Interviewer: The surface this minibinder covers is mostly loops, on a target called Ig-like domain-containing protein.

The target sequence: MLALLGVLAGCSGTEDRATPAPSTAVPSAKAGFGGPTPTPVPATEVEESRFRTPTQNIACVLTDSEVRCDIVRKKWSAPSKPSDCSLDWGNGMAVSDGKATFTCAGDTVVGTSTSTLKYGRAVRSGTVRCDSVHTGLTCKDEETGHGFTLASGKYELF

The starting binder: QNWENFKQKSRKEQKEMQLSIFKELVRELKGKVSDYSESLLVEIFESLFDAQYEELRQLTEEQFRAFVKQFLENDMA

Modelled complex:
Amino acid sequence: MLALLGVLAGCSGTEDRATPAPSTAVPSAKAGFGGPTPTPVPATEVEESRFRTPTQNIACVLTDSEVRCDIVRKKWSAPSKPSDCSLDWGNGMAVSDGKATFTCAGDTVVGTSTSTLKYGRAVRSGTVRCDSVHTGLTCKDEETGHGFTLASGKYELF
Amino acid sequence: QNWENFKQKSRKEQKEMQLSIFKELVRELKGKVSDYSESLLVEIFESLFDAQYEELRQLTEEQFRAFVKQFLENDMA
């Protein structure tokens, strides 16, 4: 079915590998040429939101310009665990300080949700916005443009 | 009600007809969605229907069944 959110894939010559979380996705800034531009969905502004996607496969905590999301069911493999990660790897992603990474975590936000972010809806806290569609959840820092998309069948760090 | 008059039915009737097929298909897809409660299935479908109404209303019954199978197997979020 038509998911009109574009998959952003790209190559950046300024990527640093200083973070402990290797990325297999390279963001692309290329927007669709000649196609219709999606109308932005108004985001509900919140101080904090503990939400899940409708199938409950993804749970997130969004607050203070940061978000952490964990995924329950995935058909993809995370990149190799960094040597400086002594905790669990590959179950989650975060946007923090305007950057998107996999998390190295000893806990989960699964089971802590108090609301559902229905398909076609968005929430925002500070600079970070999350959009829910049936093909995936996208969280992005609107100042830097960096973020991620999560779904059972795919992920992207951009 | 038969699907041949689907486009002429009210939005509420269209929702009820598609929800009925959605539930039927969930029951047929063993193992993947067997843990979903009735209330969760309704919540999932209503989110999908509300977000995708104009696209979903254009589908034939067979196209809708194919969409649901693909949604349940590959694109759930």
């Amino acid at each position: 079915m038509l998911a009109l959110l574009g998959v952003l894939a790209g190559c950046s010559g300024t990527e640093d590998r200083a973070t402990p979380a290797p990325s297999t996705a390279v963001p692309s800034a290329k927007a669709g040429f000649g196609g219709p531009t999606p109308t932005p969905v108004p985001a509900t502004e919140v101080e904090e939101s503990r939400f899940r996607t409708p199938t409950q496969n993804i749970a997130c905590v969004l607050t203070d310009s940061e978000v952490r999301c964990d995924i329950v069911r995935k058909k993809w493999s995370a990149p190799s665990k960094p040597s400086d990660c002594s905790l669990d790897w590959g179950n989650g992603m975060a946007v923090s300080d305007g950057k998107a990474t996999f998390t190295c975590a000893g806990d989960t936000v699964v089971g802590t949700s108090t609301s559902t972010l229905k398909y076609g809806r968005a929430v925002r806290s500070g600079t970070v916005r999350c959009d829910s569609v049936h093909t995936g959840l996208t969280c992005k820092d609107e100042e830097t443009g960096h973020g991620f998309t999560l779904a059972s069948g795919k992920y992207e760090l951009f | 009600q038969n699907w041949e008059n689907f486009k002429q039915k009210s939005r509420k009737e269209q929702k009820e007809m598609q929800l009925s097929i959605f539930k039927e298909l969930v029951r047929e897809l063993k193992g993947k969605v067997s843990d979903y409660s009735e209330s969760l299935l309704v919540e999932i479908f209503e989110s999908l229907f509300d977000a995708q109404y104009e696209e979903l209303r254009q589908l034939t019954e067979e196209q809708f069944r194919a969409f649901v199978k693909q949604f349940l197997e590959n694109d759930m979020a």

How do the two meet?

Designer: The binder's second helix lies across target P54, T55, Q56, Y119 and H134. Its third helix and tail share that patch and also reach target K75, T135 and G136. All the structures and binding effects we discuss are computed predictions, not measurements.

Interviewer: Each step edits the best design so far, which we call the template. Would S47D be a gain or a loss for binding?

Designer: A large predicted loss. Binder S47, in the second helix, rests against target P54 and Y119. Aspartate trades those contacts for a salt bridge with target K118. The binder shifts, and despite new contacts elsewhere, its L48 leaves target Y119 and H134. The charge pair may draw the helix out of a better position.

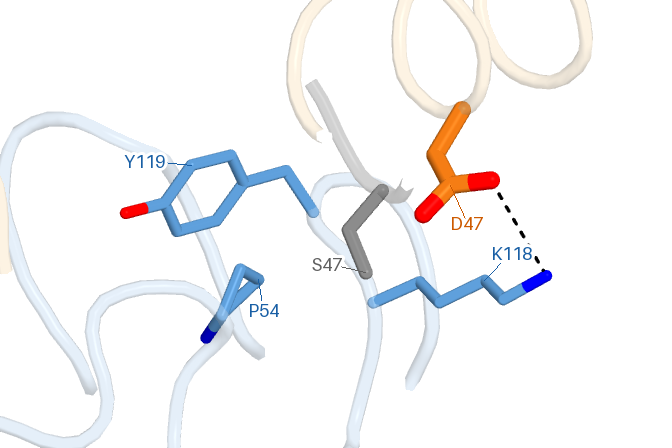
S47D near target P54, K118 and Y119, with the old side chain gray, the new one orange and target residues blue. The close-ups each come from a single predicted structure, whose polar contacts are dashed; the text goes by what most predictions agree on, which may be fewer bonds.

Interviewer: Is binding increased, decreased or unchanged by I44L?

Designer: Decreased, in the prediction. This second-helix isoleucine touches target T55, and leucine adds P54 and Y119. But the binder moves, its L48 and F71 losing target Y119 and its L40 losing target Q56. Moving the side chain's branch point seems to gain local contact at its neighbours' expense.

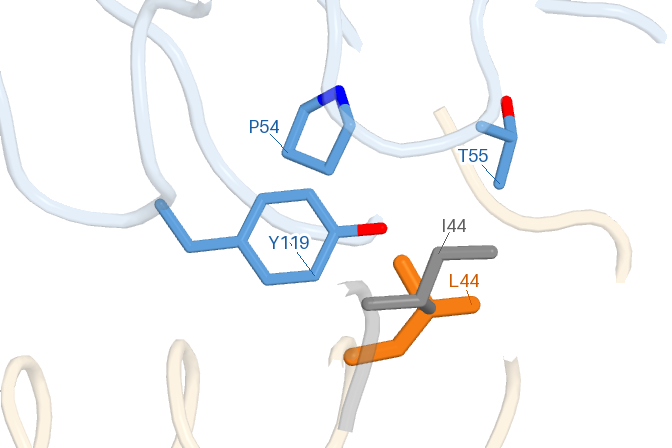
I44L beside target P54, T55 and Y119.

Interviewer: How would L48V change engagement with the target?

Designer: It is predicted to weaken it greatly. Binder L48, on the same helix, lies against the rings of target Y119 and H134. With valine, no reliable bound arrangement emerges. Valine is shorter and less suited to a helix, so it plausibly fails to fill that space.

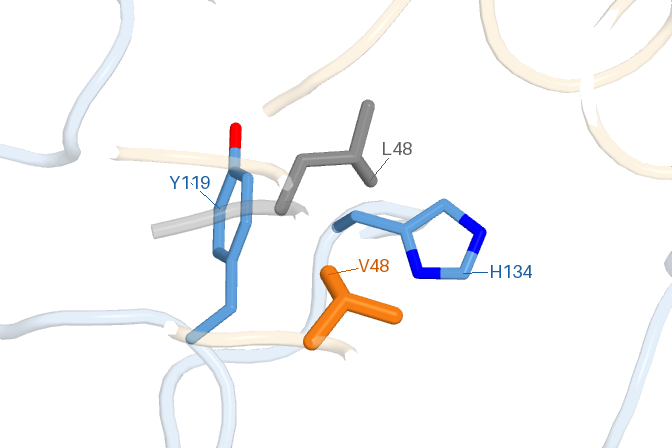
L48V beside target Y119 and H134.

Interviewer: Real talk, is S47F bad news for binding?

Designer: Yes, predicted binding suffers badly. The binder can no longer be placed with confidence, so there are no new contacts to read. A rigid aromatic ring may not fit where serine meets target P54 and Y119.

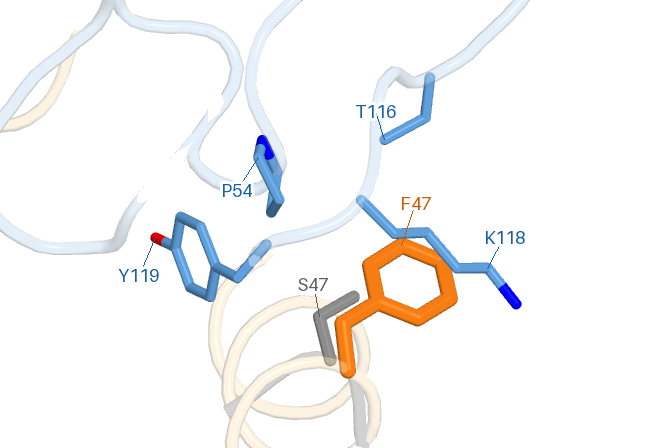
S47F laid onto the earlier design's pose, with target P54, T116, K118 and Y119.

Interviewer: Would F67W, in the third helix, be a gain or a loss?

Designer: A large loss in modelled binding. Binder F67 only grazes target H134, and tryptophan makes no lasting target contact. Yet the binder repositions: its I44 moves from target T55 to Y119, and its S47 and L40 lose target Y119 and Q56, respectively. The larger ring may disturb how the binder's helices fit together.

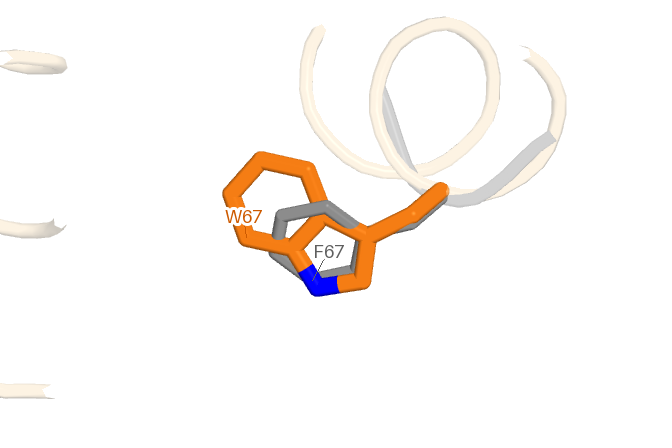
F67W, with the old binder laid onto the new pose and no target residue near enough to draw.

Interviewer: Classify the effect of F67V on binding: increased, decreased or unchanged?

Designer: Sharply decreased, as computed. Phenylalanine's light touch on target H134 gives way to a complex with no dependable pose. So faint a contact hardly explains the drop, which again suggests a structural role for the ring.

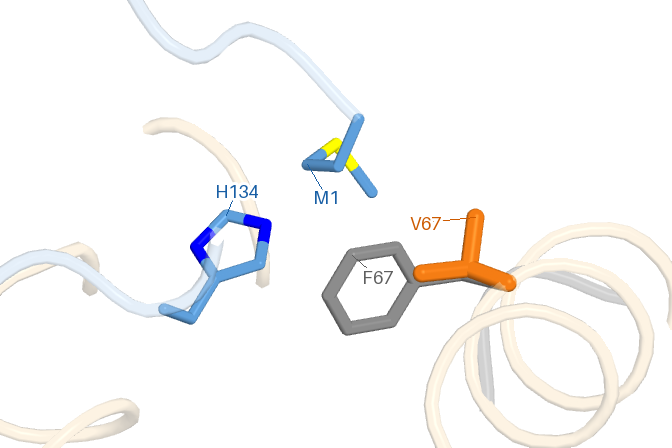
F67V laid onto the earlier design's pose, with target M1 and H134.

Interviewer: What would F67S do to engagement?

Designer: It weakens predicted engagement, though less than tryptophan or valine. In a shifted pose, serine touches target G32 and F33 and hydrogen-bonds to the F33 backbone. Binder L40, I44 and S47 lose their respective contacts with target Q56, T55 and Y119. The new contacts may partly compensate, but none of these replacements appears to support the interface as phenylalanine does.

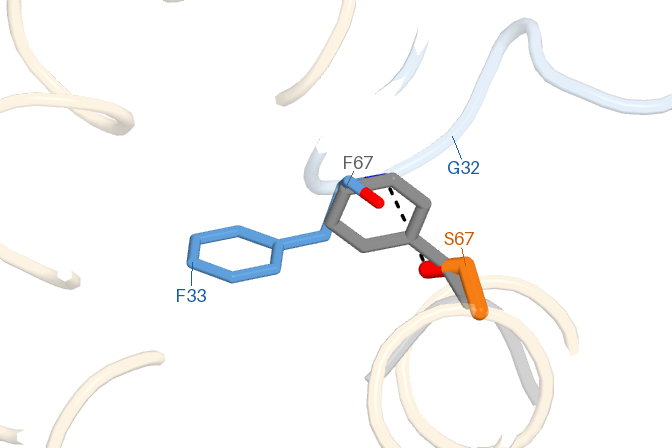
F67S near target G32 and F33, with the old binder laid onto the new pose.

Interviewer: So the template is still the starting design. Is R27K bad news?

Designer: No, good news: predicted binding rises, and R27K enters the template. Neither side chain at this first-helix position holds a target contact. Elsewhere, binder S34 gains a hydrogen bond to target R73, and binder Y36 settles against target T55. The edit keeps the positive charge and presumably acts indirectly, though the contacts don't show how.

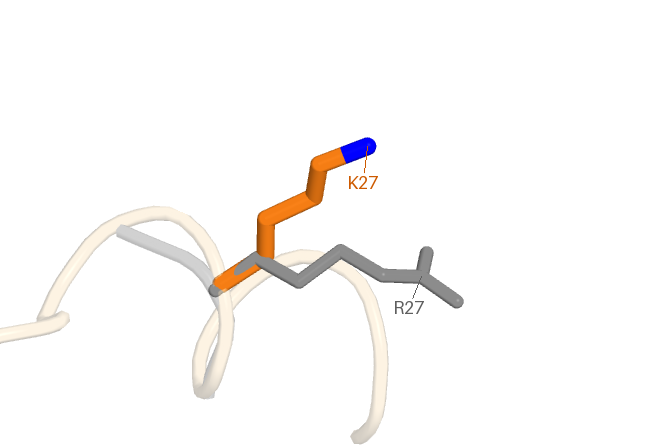
R27K, with the old binder laid onto the new pose and no target residue within drawing range.

Interviewer: On that new template, is E55Q a gain or a loss?

Designer: Neither one, by prediction, so it isn't kept. This second-helix position has no consistent target contact as either the acid or the amide, which may be why removing the charge matters little.

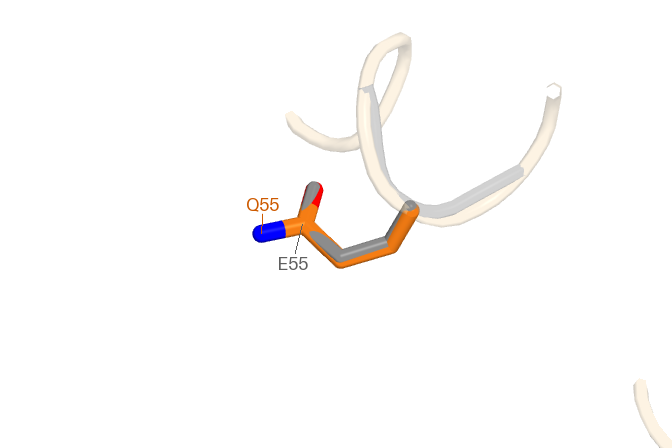
E55Q, with the old binder laid onto the new pose and no target residue close enough to show.

Interviewer: Does S34P leave binding increased, decreased or unchanged?

Designer: Increased, in the prediction, and S34P joins R27K in the template. In this binder loop, proline gives up serine's hydrogen bond to target R73 but still leans against that residue. The pose shifts: binder D75 gains a backbone-to-backbone hydrogen bond with target S152, and the backbone of binder M76 bonds to target N57. Binder Y36 and S47 lose touch with target T55 and K118, respectively. Proline restricts the backbone, so it may set the loop in a way that seats the tail better.

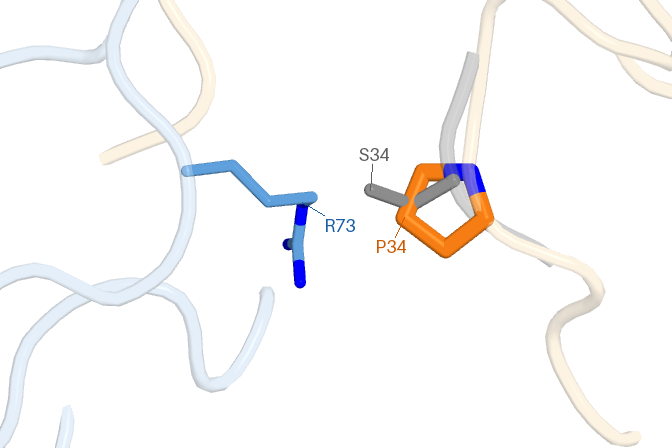
S34P beside target R73, with the old binder laid onto the new pose.

Interviewer: How would N2K change engagement?

Designer: It leaves modelled engagement about the same, and the template stands. The pose moves, but this position at the start of the binder's chain has no stable target contact before or after. The added charge apparently finds no partner.

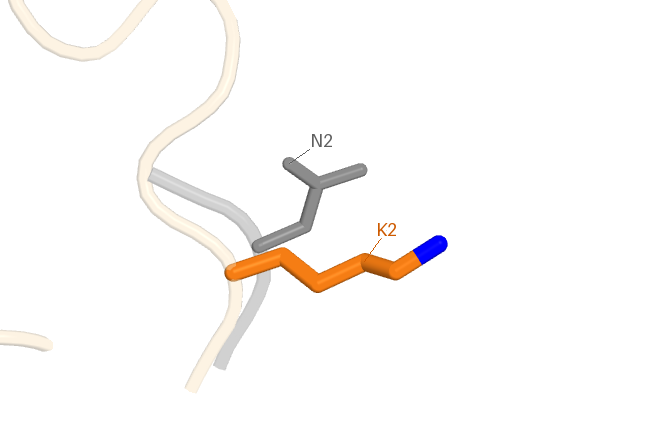
N2K, with the old binder laid onto the new pose and no target residue near enough to draw.

Interviewer: Frankly, is S47Q bad news?

Designer: No, the prediction is neutral, and serine stays. In this template, binder S47 touches target P54 and Y119 and hydrogen-bonds to the Y119 backbone. Glutamine loses that bond but keeps both neighbours and reaches target K118, while binder Y36 gains a hydrogen bond to the target T55 backbone. Being flexible, polar and uncharged may let glutamine fit where aspartate and phenylalanine don't, although those edits sit on an earlier template.

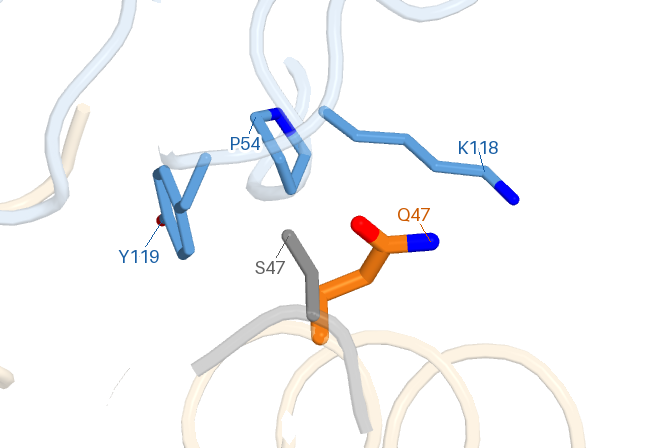
S47Q beside target P54, K118 and Y119.

Interviewer: Would L59M be a gain or a loss?

Designer: Neither, as computed, so leucine remains. One hydrophobic side chain replaces another in a binder loop, and neither keeps in touch with the target.

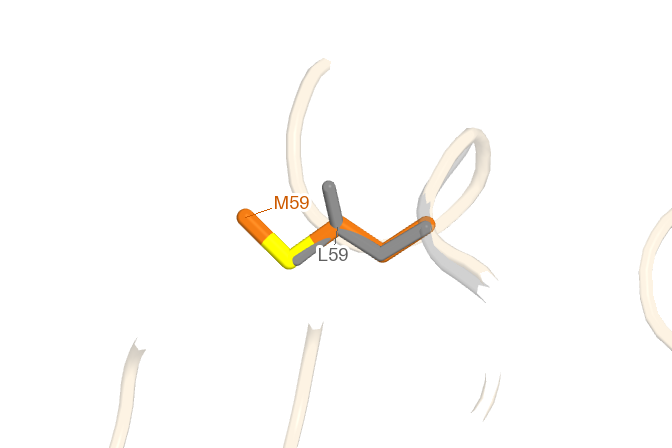
L59M, with the old binder laid onto the new pose and no target residue within drawing range.

Interviewer: How would you classify E55D: binding increased, decreased or unchanged?

Designer: Essentially unchanged in the prediction, so it isn't carried forward. Here glutamate just brushes target E15, while the shorter aspartate brushes target K30. Opposite charges sound more favorable, but the contact is probably too marginal to count.

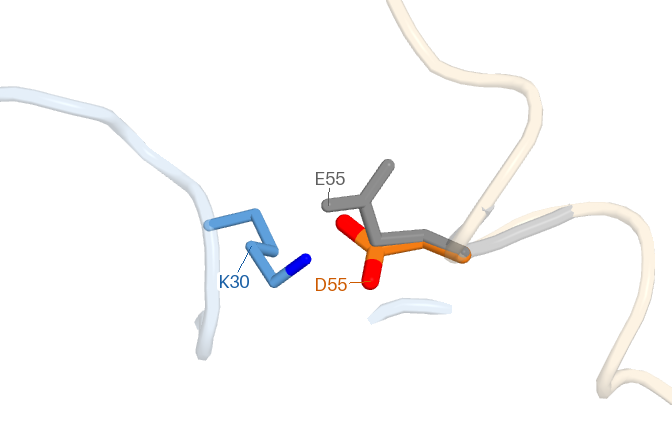
E55D near target K30, with the old binder laid onto the new pose.

Interviewer: How would E73L affect engagement?

Designer: It leaves expected engagement about level, and glutamate stays. This third-helix residue hydrogen-bonds to target K75 through its own backbone. Leucine keeps that bond despite a shift in pose, which likely explains why so different a side chain is tolerated.

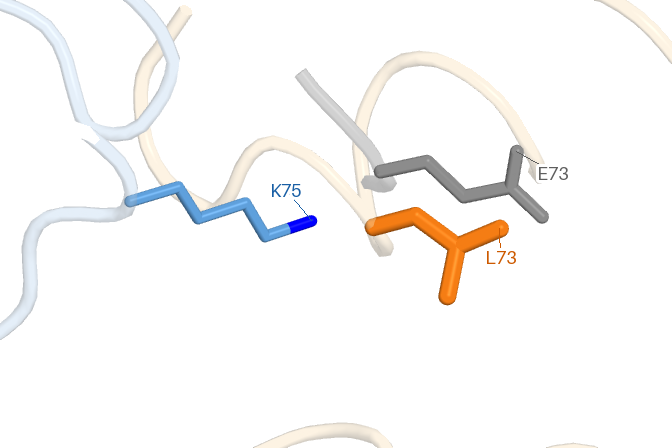
E73L beside target K75.

Interviewer: Real talk, is L40S bad news?

Designer: No, it's neutral news for predicted binding, and the template keeps leucine. Binder L40, in the second helix, lies against target Q56, and serine hydrogen-bonds to it instead. Binder Y36 also gains a bond to the target T55 backbone, and binder M76 meets target S152. A glutamine offers both a carbon stretch and a polar tip, so target Q56 seems to accept either partner.

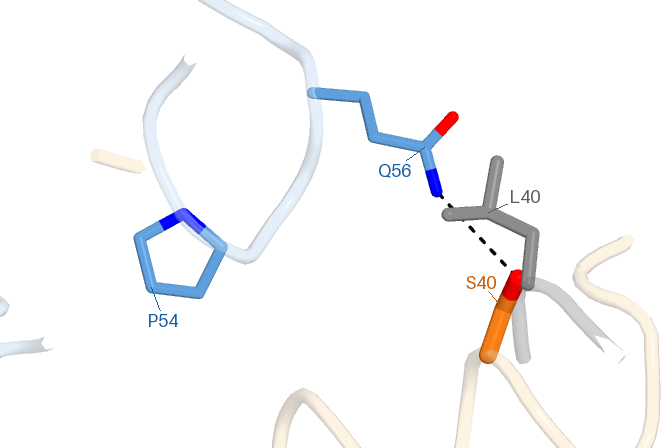
L40S beside target P54 and Q56.

Interviewer: Which design comes out best overall?

Designer: The one carrying R27K and S34P. It is predicted to bind far better than the start, and its interface is modelled with confidence.

Its sequence: QNWENFKQKSRKEQKEMQLSIFKELVKELKGKVPDYSESLLVEIFESLFDAQYEELRQLTEEQFRAFVKQFLENDMA

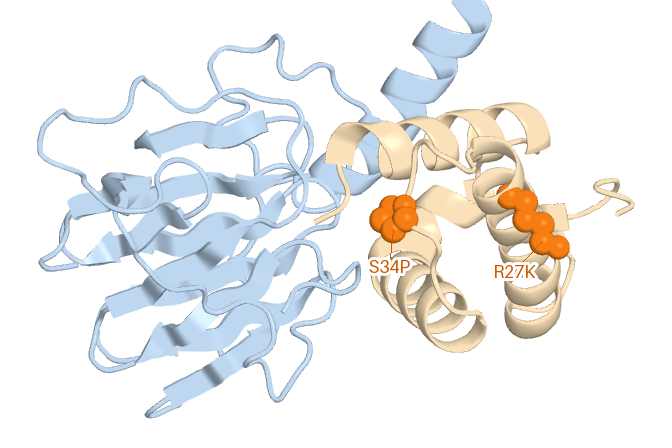
The final complex, with the target pale blue, the binder pale orange and the side chains from R27K and S34P as orange spheres.

Interviewer: So what does this target want from a binder?

Designer: The predictions favor a closely fitted, largely hydrophobic face over target T55, Y119 and H134. Binder I44 covers T55, L48 spans the two rings, and F71 touches all three, with binder A51 and Q52 alongside. Shape appears to matter as much as greasiness: keep isoleucine rather than leucine at binder position 44, leucine rather than valine at 48, and phenylalanine rather than tryptophan, valine or serine at 67. At 47, they favor an uncharged polar side chain, serine or glutamine, and disfavor aspartate and phenylalanine.

Around that centre, they favor lysine at binder position 27 and proline at 34, next to target R73. Binder residues 73 to 77 attach through backbone hydrogen bonds to target K75, G153, S152, N57, T55 and Y119, so placing that backbone probably matters more than its side chains, though only 73 is varied here. Binder positions 2, 40, 55, 59 and 73 tolerate the edits discussed. Above all, the predictions warn against picking up a new contact at the cost of pulling the central face away from target Y119 and H134.